The target is a bacterial helicase superfamily 3 single-stranded DNA/RNA virus domain-containing protein.

Target sequence, possibly a single domain: MYRDAEFASSWRDMEVVYMFGKTGSGKTRSVMDKYGYGNCYRVTDYKHPFDTYDGQDVLIFEEFRGGLKHGDMLNYLDGYPLLLPCRYFNRQACFTKVFILTNIPPDSQYLNVDRESREAFFRRIHKVIEFGENGTRSEWPSVYAYIHRYDWANDSDSEFVEQMEL

Starting minibinder: MSYSARVEDYTPEEIEEDLELIAEIALYNIELAREAAEELSEEVLLELLRGAKAALEEEGEPLTFPNVRDRYFRLASIALRVKRRRQ

Predicted starting complex, target first:
């Protein structure tokens, strides 16, 4: 098929979005409504994640809590040509958008590997979205921005802390 | 008027509840929480949490977990910078 041959020989421009919030906060629906149900492939079985993959443009990792080996996950988030493992025949990775849906923040993933290795996972994430109560959302342009969102101060917070014995 | 950390004014149960909340908050920024735990005393962390709640109340903001979490981390980040500057 033309799509498989094209993707086998070229780098994909990947968009990787990490979305976290409580179960039932509307994460999956927000993605599927935006891109169309037929354009999305949902990973729900982490033993055989790609057995029914059929060239969909949008990949959704449902309830992701380190369900794939760290190194394998890095490969799935890369734009390099990749044959996805399937039990009967491998399929060419054709997705250019990946959504990682979970109820934990990104810096709580893969706590079993060292920080430098975890940073490789963070660097592959191009946006972080937190789904809050009552449908509110907060967005950051990277895991780094999310982790460091607290590196500023207003006058009242600074005054409070300056009076403390630290 | 000041809500400074007068630990003797709190029951052991209140302190334990606050420490459990701090531990839950820590899951939302592991690196900052680790730095805070290493460089700031338990008494300071409790004062930061209480300060976060007091600031939100004064501003008329609800004391939801995300609001308290984010304000606590902001105060903790300032506290680390101030402590390092004073050294």

Every structure and change in binding described here comes from prediction, not measurement.

## Step 1: Phe73→Met

Phe73, in the binder's fifth helix, rests against the target's Tyr150. With methionine there, predicted binding drops sharply. The variant has no reliable pose, but trading a rigid ring for a flexible chain may cost more than this starting interface can absorb.

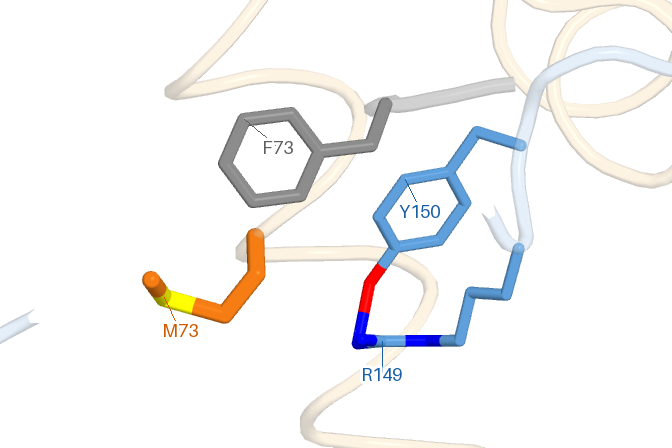
Phe73→Met overlaid on the earlier pose, with the old side chain gray, the new one orange, and target Arg149 and Tyr150 blue. Only one of the repeated predictions is pictured each time, with dashes for its possible hydrogen bonds; the text follows the consensus of the predictions, so the two can differ.

## Step 2: Arg74→Gln and Ala79→Gln

On the same helix, Arg74 forms a salt bridge with target Asp157, and Ala79 touches target Leu166. Making both glutamine likely disfavors complex formation. The new contacts are uncertain; either the lost charge or crowding beside the leucine could be responsible.

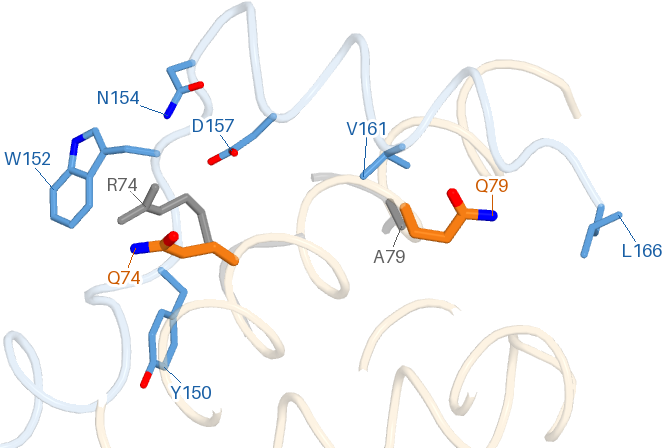
Arg74→Gln and Ala79→Gln, with target residues including Asp157 and Leu166.

## Step 3: Arg85→Lys and Arg86→Trp

Both arginines, near the binder's end, pair with target Glu162, and Arg86 also hydrogen-bonds to the target backbone at Glu162 and Met164. The double mutant should bind far less avidly than the running best. It cannot be placed with confidence, perhaps because neither replacement reproduces arginine's fan of hydrogen-bond donors.

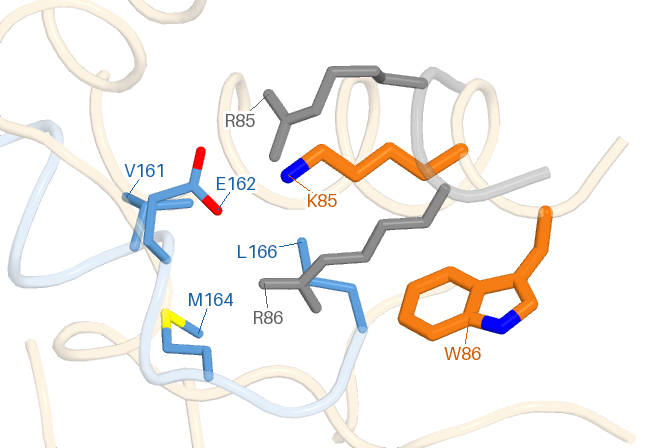
Arg85→Lys and Arg86→Trp on the earlier pose, near target Glu162 and Met164.

## Step 4: Asn29→Ala and Leu32→Val

Asn29, in a binder loop, hydrogen-bonds to the backbone of target Ile147, while Leu32 in helix 3 leans on target Tyr150. There is reason to expect that this pair makes binding much weaker. No dependable pose emerges. Alanine's side chain cannot hydrogen-bond and valine has less reach, so both may contribute.

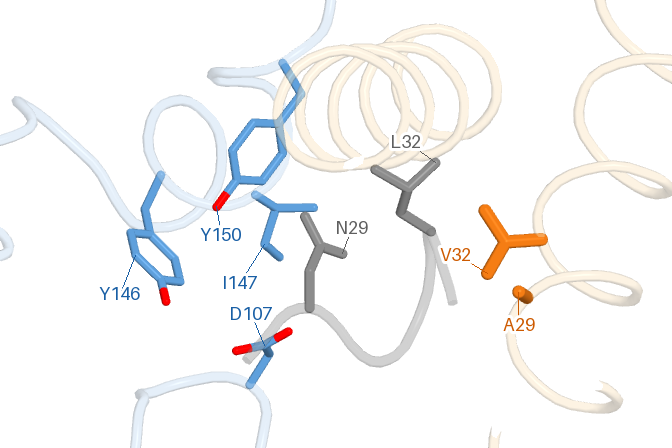
Asn29→Ala and Leu32→Val on the earlier pose, near target Ile147 and Tyr150.

## Step 5: Ile30→Val and Arg74→Leu

Ile30 in helix 3 makes a backbone hydrogen bond to target Asp107, and Arg74 pairs with target Asp157. The predicted outcome is a large loss, with the geometry unresolved. Valine could keep a backbone bond, whereas leucine cannot form a salt bridge, which makes position 74 the more obvious, though unproven, suspect.

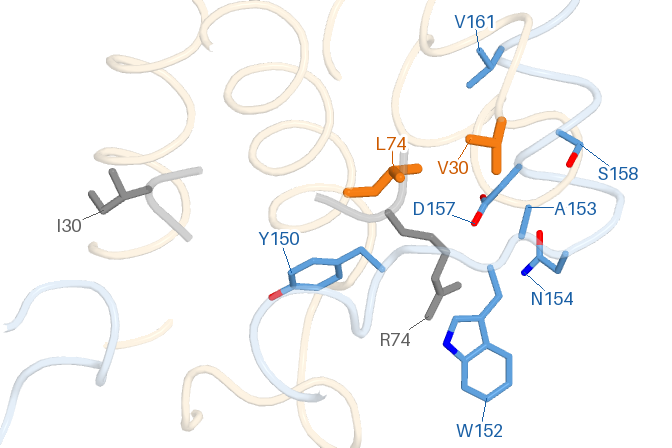
Ile30→Val and Arg74→Leu on the earlier pose, with target residues including Trp152 and Asp157.

## Step 6: Arg71→Lys and Arg81→Lys

These helix 5 arginines form salt bridges with the target's Asp157 and Asp151, respectively. With two lysines, modelled binding worsens greatly, and the binder's placement is uncertain. Charge is preserved, so arginine's reach or shape may matter at one or both sites.

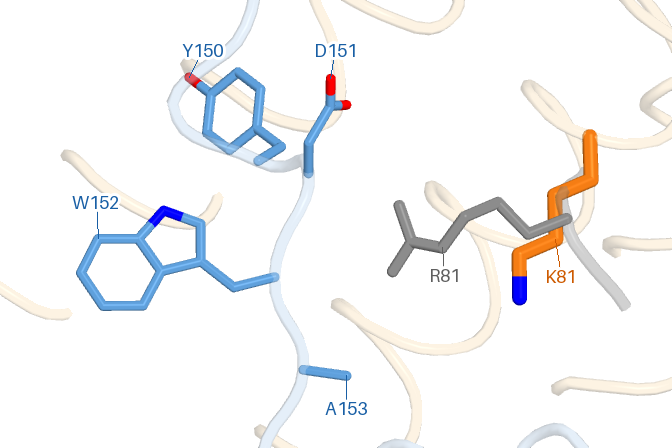
Arg81→Lys on the earlier pose, near target Asp151 and Trp152.

## Step 7: Leu32→Val

Binder Leu32, which sits against target Tyr150, now changes alone. Given valine, computed binding drops. There is no trustworthy pose to inspect, but valine is shorter and less comfortable in a helix, and may support the tyrosine poorly.

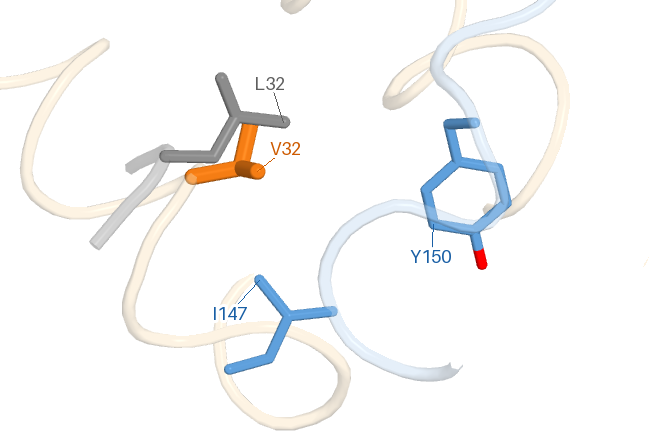
Leu32→Val beside target Ile147 and Tyr150.

## Step 8: Arg86→Val

Binder Arg86 holds the target's Glu162 side chain and the nearby backbone. Valine likely disfavors complex formation, and strongly. Although the pose is unclear, valine offers neither charge nor side-chain hydrogen bonds, and disruption of that network would also fit step 3.

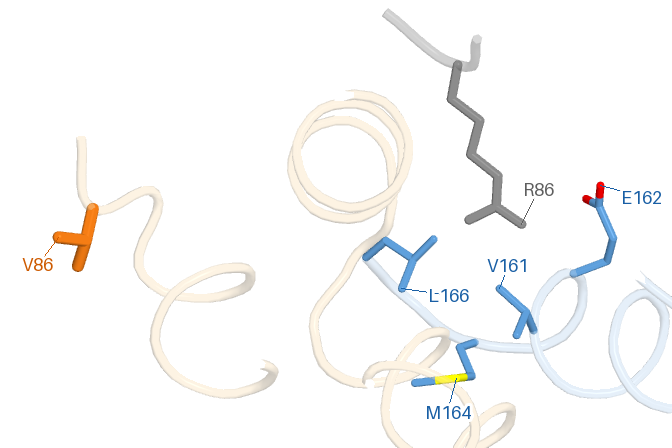
Arg86→Val on the earlier pose, near target Glu162 and Met164.

## Step 9: Arg69→Gln

Arg69, early in helix 5, pairs with target Glu130 but also lies near the target's positive Arg149. The glutamine mutant should bind much less avidly than the running best, still the starting design. Its contacts cannot be read reliably, but the salt bridge seems to be worth more than any relief from repulsion.

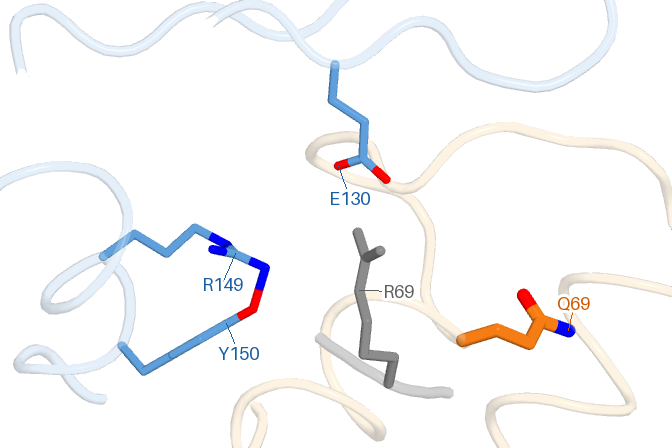
Arg69→Gln on the earlier pose, near target Glu130 and Arg149.

## Step 10: Arg74→Tyr and Ile78→Asp

Binder Arg74 bridges to target Asp157, and one turn along, Ile78 nestles among the target's Ala153, Asp157 and Val161. These substitutions are expected to make binding far weaker. No convincing pose results. Removing a positive charge while adding a negative one plausibly suits this acidic stretch poorly.

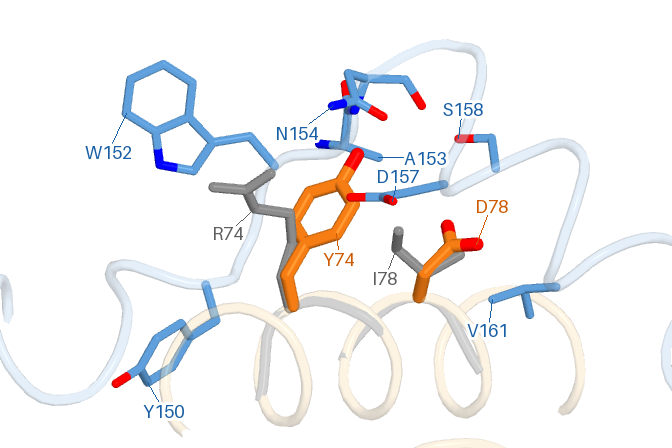
Arg74→Tyr and Ile78→Asp on the earlier pose, near target Ala153, Asp157 and Val161.

## Step 11: Pro66→Glu

Pro66, near the start of the binder's helix 5, has no lasting contact with the target. The predicted outcome of glutamate here is a large improvement, and this becomes the running best.

Glu66 lies against the target's Gly132 and Glu133 and hydrogen-bonds to the Glu133 backbone. The longer, polar side chain appears to add an anchor that outweighs repulsion from nearby target Glu130.

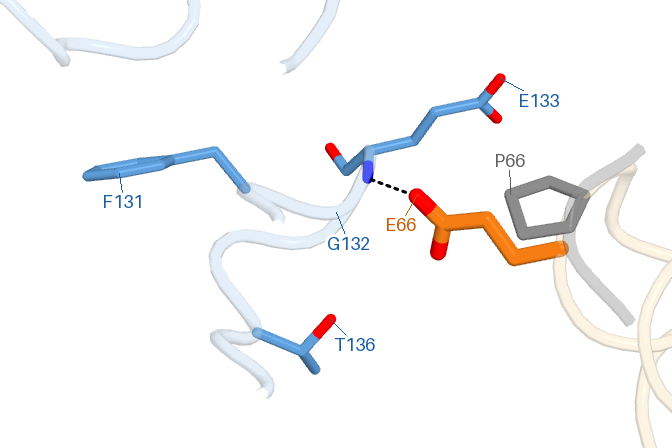
Pro66→Glu with target residues including Gly132 and Glu133.

## Step 12: Glu47→Arg and Asp70→Ser

In the new running best, Glu47 in helix 4 only grazes target Phe160 and Met164, while Asp70 in helix 5 touches and hydrogen-bonds to target Tyr150. With both replaced, predicted binding worsens greatly.

Arg47 settles against Met164, but Ser70 hardly reaches Tyr150, and binder Tyr28 loses contact with target Phe20. The missing hydrogen bond is a plausible cause, though the two substitutions cannot be separated.

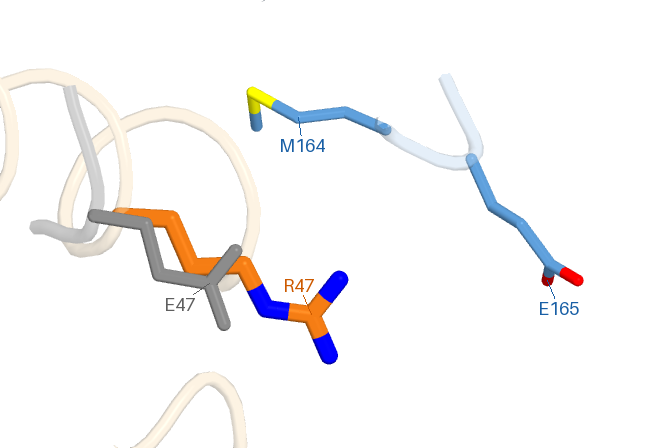
Glu47→Arg beside target Met164 and Glu165.

## Step 13: Ile78→Arg

Binder Ile78 now touches the target's Ala153, Asp157, Ser158 and Val161. Given arginine, computed binding stays about level, and the substitution is not kept.

Arg78 gives up Asp157, retains the other contacts and forms a salt bridge with target Glu162. Its hydrocarbon stem probably stands in for isoleucine while its tip finds an acid.

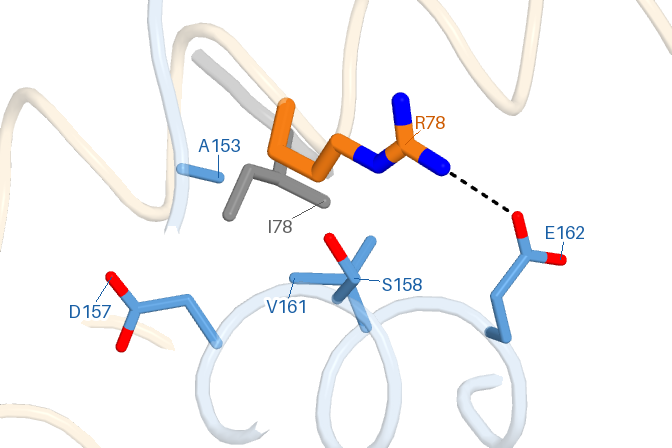
Ile78→Arg among target residues including Ala153, Val161 and Glu162.

## Step 14: Arg69→Tyr and Arg81→Tyr

Binder Arg69 pairs with target Glu130, whereas Arg81 now just brushes the target from Tyr150 to Ala153. Tyrosines at both sites likely disfavor complex formation by a wide margin.

Tyr81 meets target Trp152, but Tyr69 finds no stable partner. The binder shifts, gaining contacts with target Met164 and Asp155 while losing others with Phe20, Ser108 and Phe160. As in step 9, losing the Glu130 bridge may contribute.

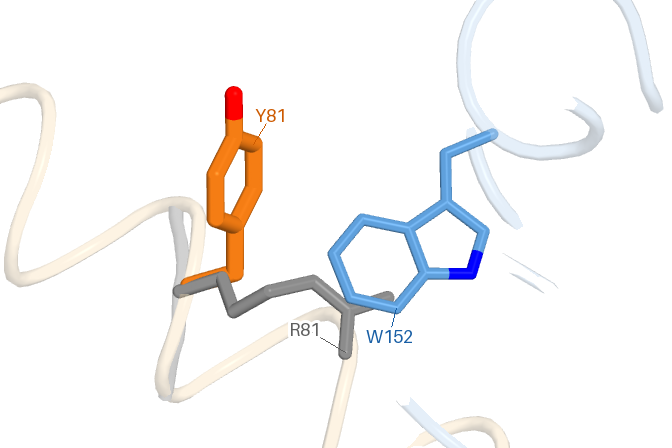
Arg81→Tyr beside target Trp152, with the old binder overlaid on the new pose.

## Step 15: Leu75→Gln

Leu75, midway along helix 5, lies against the target's Asp157, Phe160 and Val161. The glutamine mutant should bind about as well as the running best, which stays unchanged.

Gln75 still touches Phe160 and Val161, while its neighbors trade a few contacts. A polar side chain of similar size can apparently cover this patch.

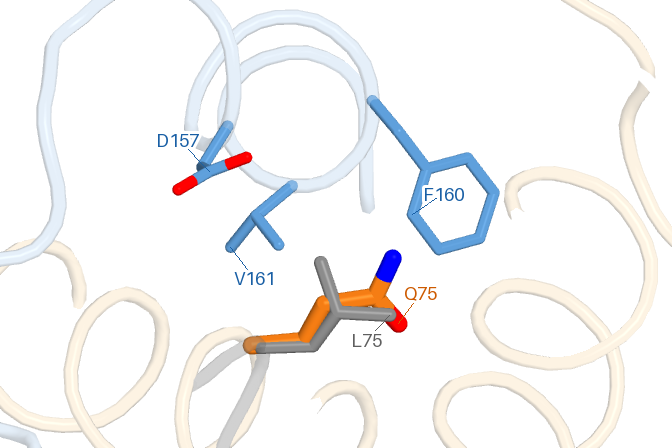
Leu75→Gln with target Asp157, Phe160 and Val161.

## Step 16: Leu27→Pro and Phe73→Met

Leu27 in helix 2 makes a backbone hydrogen bond to target Ser108, and Phe73 rests on target Tyr150. There is reason to expect that the pair makes binding stronger, and both join Glu66 in the running best.

Pro27 and Met73 keep those same interactions, so the contacts do not explain the gain. Methionine alone fares badly in step 1. Proline may compensate by stiffening the backbone, or the Glu66 anchor may make methionine acceptable, but neither idea is tested separately.

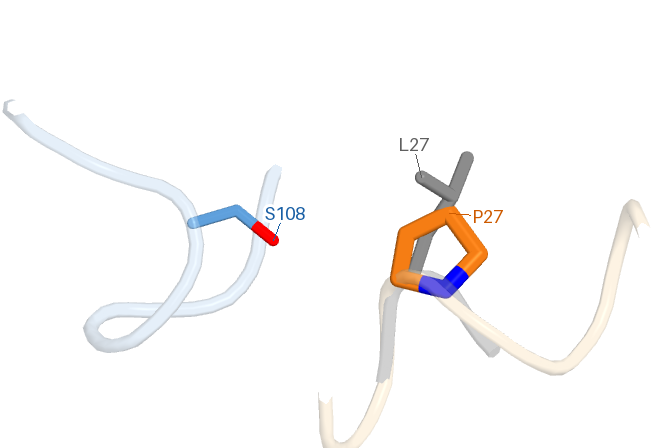
Leu27→Pro beside target Ser108.

## Step 17: Asp70→Asn

Binder Asp70 sits against target Tyr150 and hydrogen-bonds to it. The predicted outcome of switching to the neutral amide is a large loss.

Asn70 preserves both interactions, leaving no visible cause. A carboxylate may accept a stronger hydrogen bond or steady the neighboring binder arginines, and either would also fit the serine result in step 12.

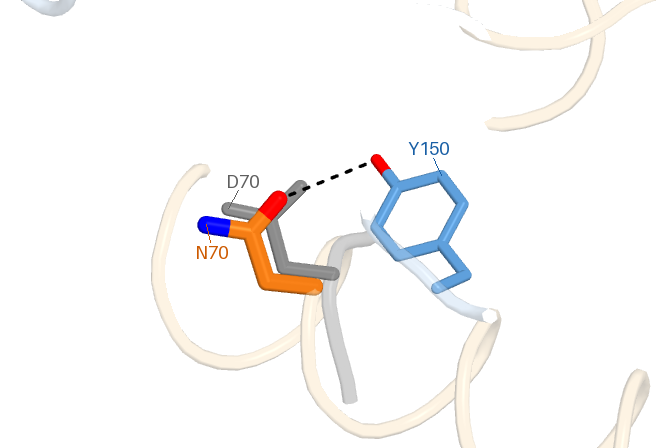
Asp70→Asn beside target Tyr150.

## Step 18: Arg71→Lys and Val82→Phe

Binder Arg71 pairs with target Asp157, and Val82, late in helix 5, fits among the target's Val161, Glu162 and Leu166. With lysine and phenylalanine, modelled binding worsens.

Lys71 keeps its salt bridge, while Phe82 exchanges Leu166 for target Ser158. The binder's Arg74, Arg85 and Arg86 all lose their salt bridges. The bulky ring may displace this stretch of the target, though lysine could share the responsibility.

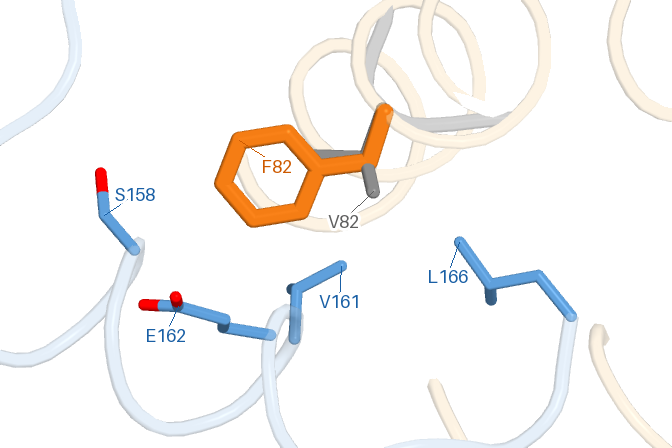
Val82→Phe with target Ser158, Val161, Glu162 and Leu166.

## The final design and what the target wants

The best design is that of step 16, carrying Leu27→Pro, Pro66→Glu and Phe73→Met. It is predicted to bind far better than the start, with a confidently modelled interface.

Final sequence: MSYSARVEDYTPEEIEEDLELIAEIAPYNIELAREAAEELSEEVLLELLRGAKAALEEEGEPLTFENVRDRYMRLASIALRVKRRRQ

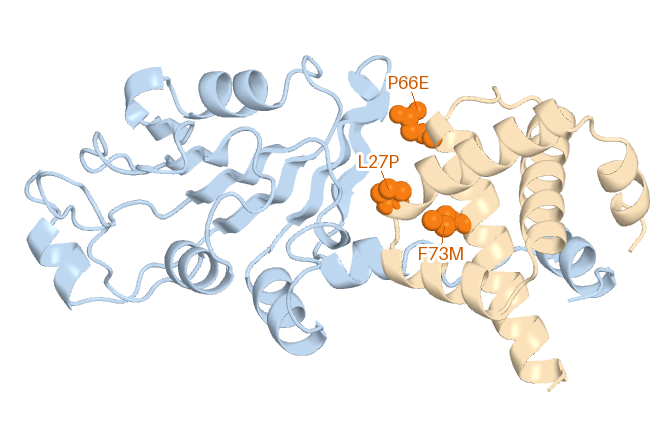
The final complex, with the target pale blue, the binder pale orange and the changed side chains as orange spheres.

The predictions favor a binder whose helix 5 carries most of the interface. The clearest gain comes from glutamate at 66, reaching the backbone of target Glu133. Arginine is favored at 69 and 86, facing target Glu130 and Glu162. The arginines at 71, 74 and 85 also meet target acids and look worth keeping, though that evidence comes only from paired substitutions.

Around target Tyr150, the predictions prefer aspartate at binder position 70 and leucine at 32, with Met73 succeeding only alongside Pro27 and Glu66. Binder residues 27 to 30 add hydrogen bonds involving the backbone. Positions 75 and 78 are more forgiving, accepting glutamine and arginine, respectively, with most of their packing intact.

The predictions argue against neutralizing Asp70, shortening Leu32 or removing the salt-bridging arginines, and more tentatively against an acid at 78 or extra bulk at 79 and 82.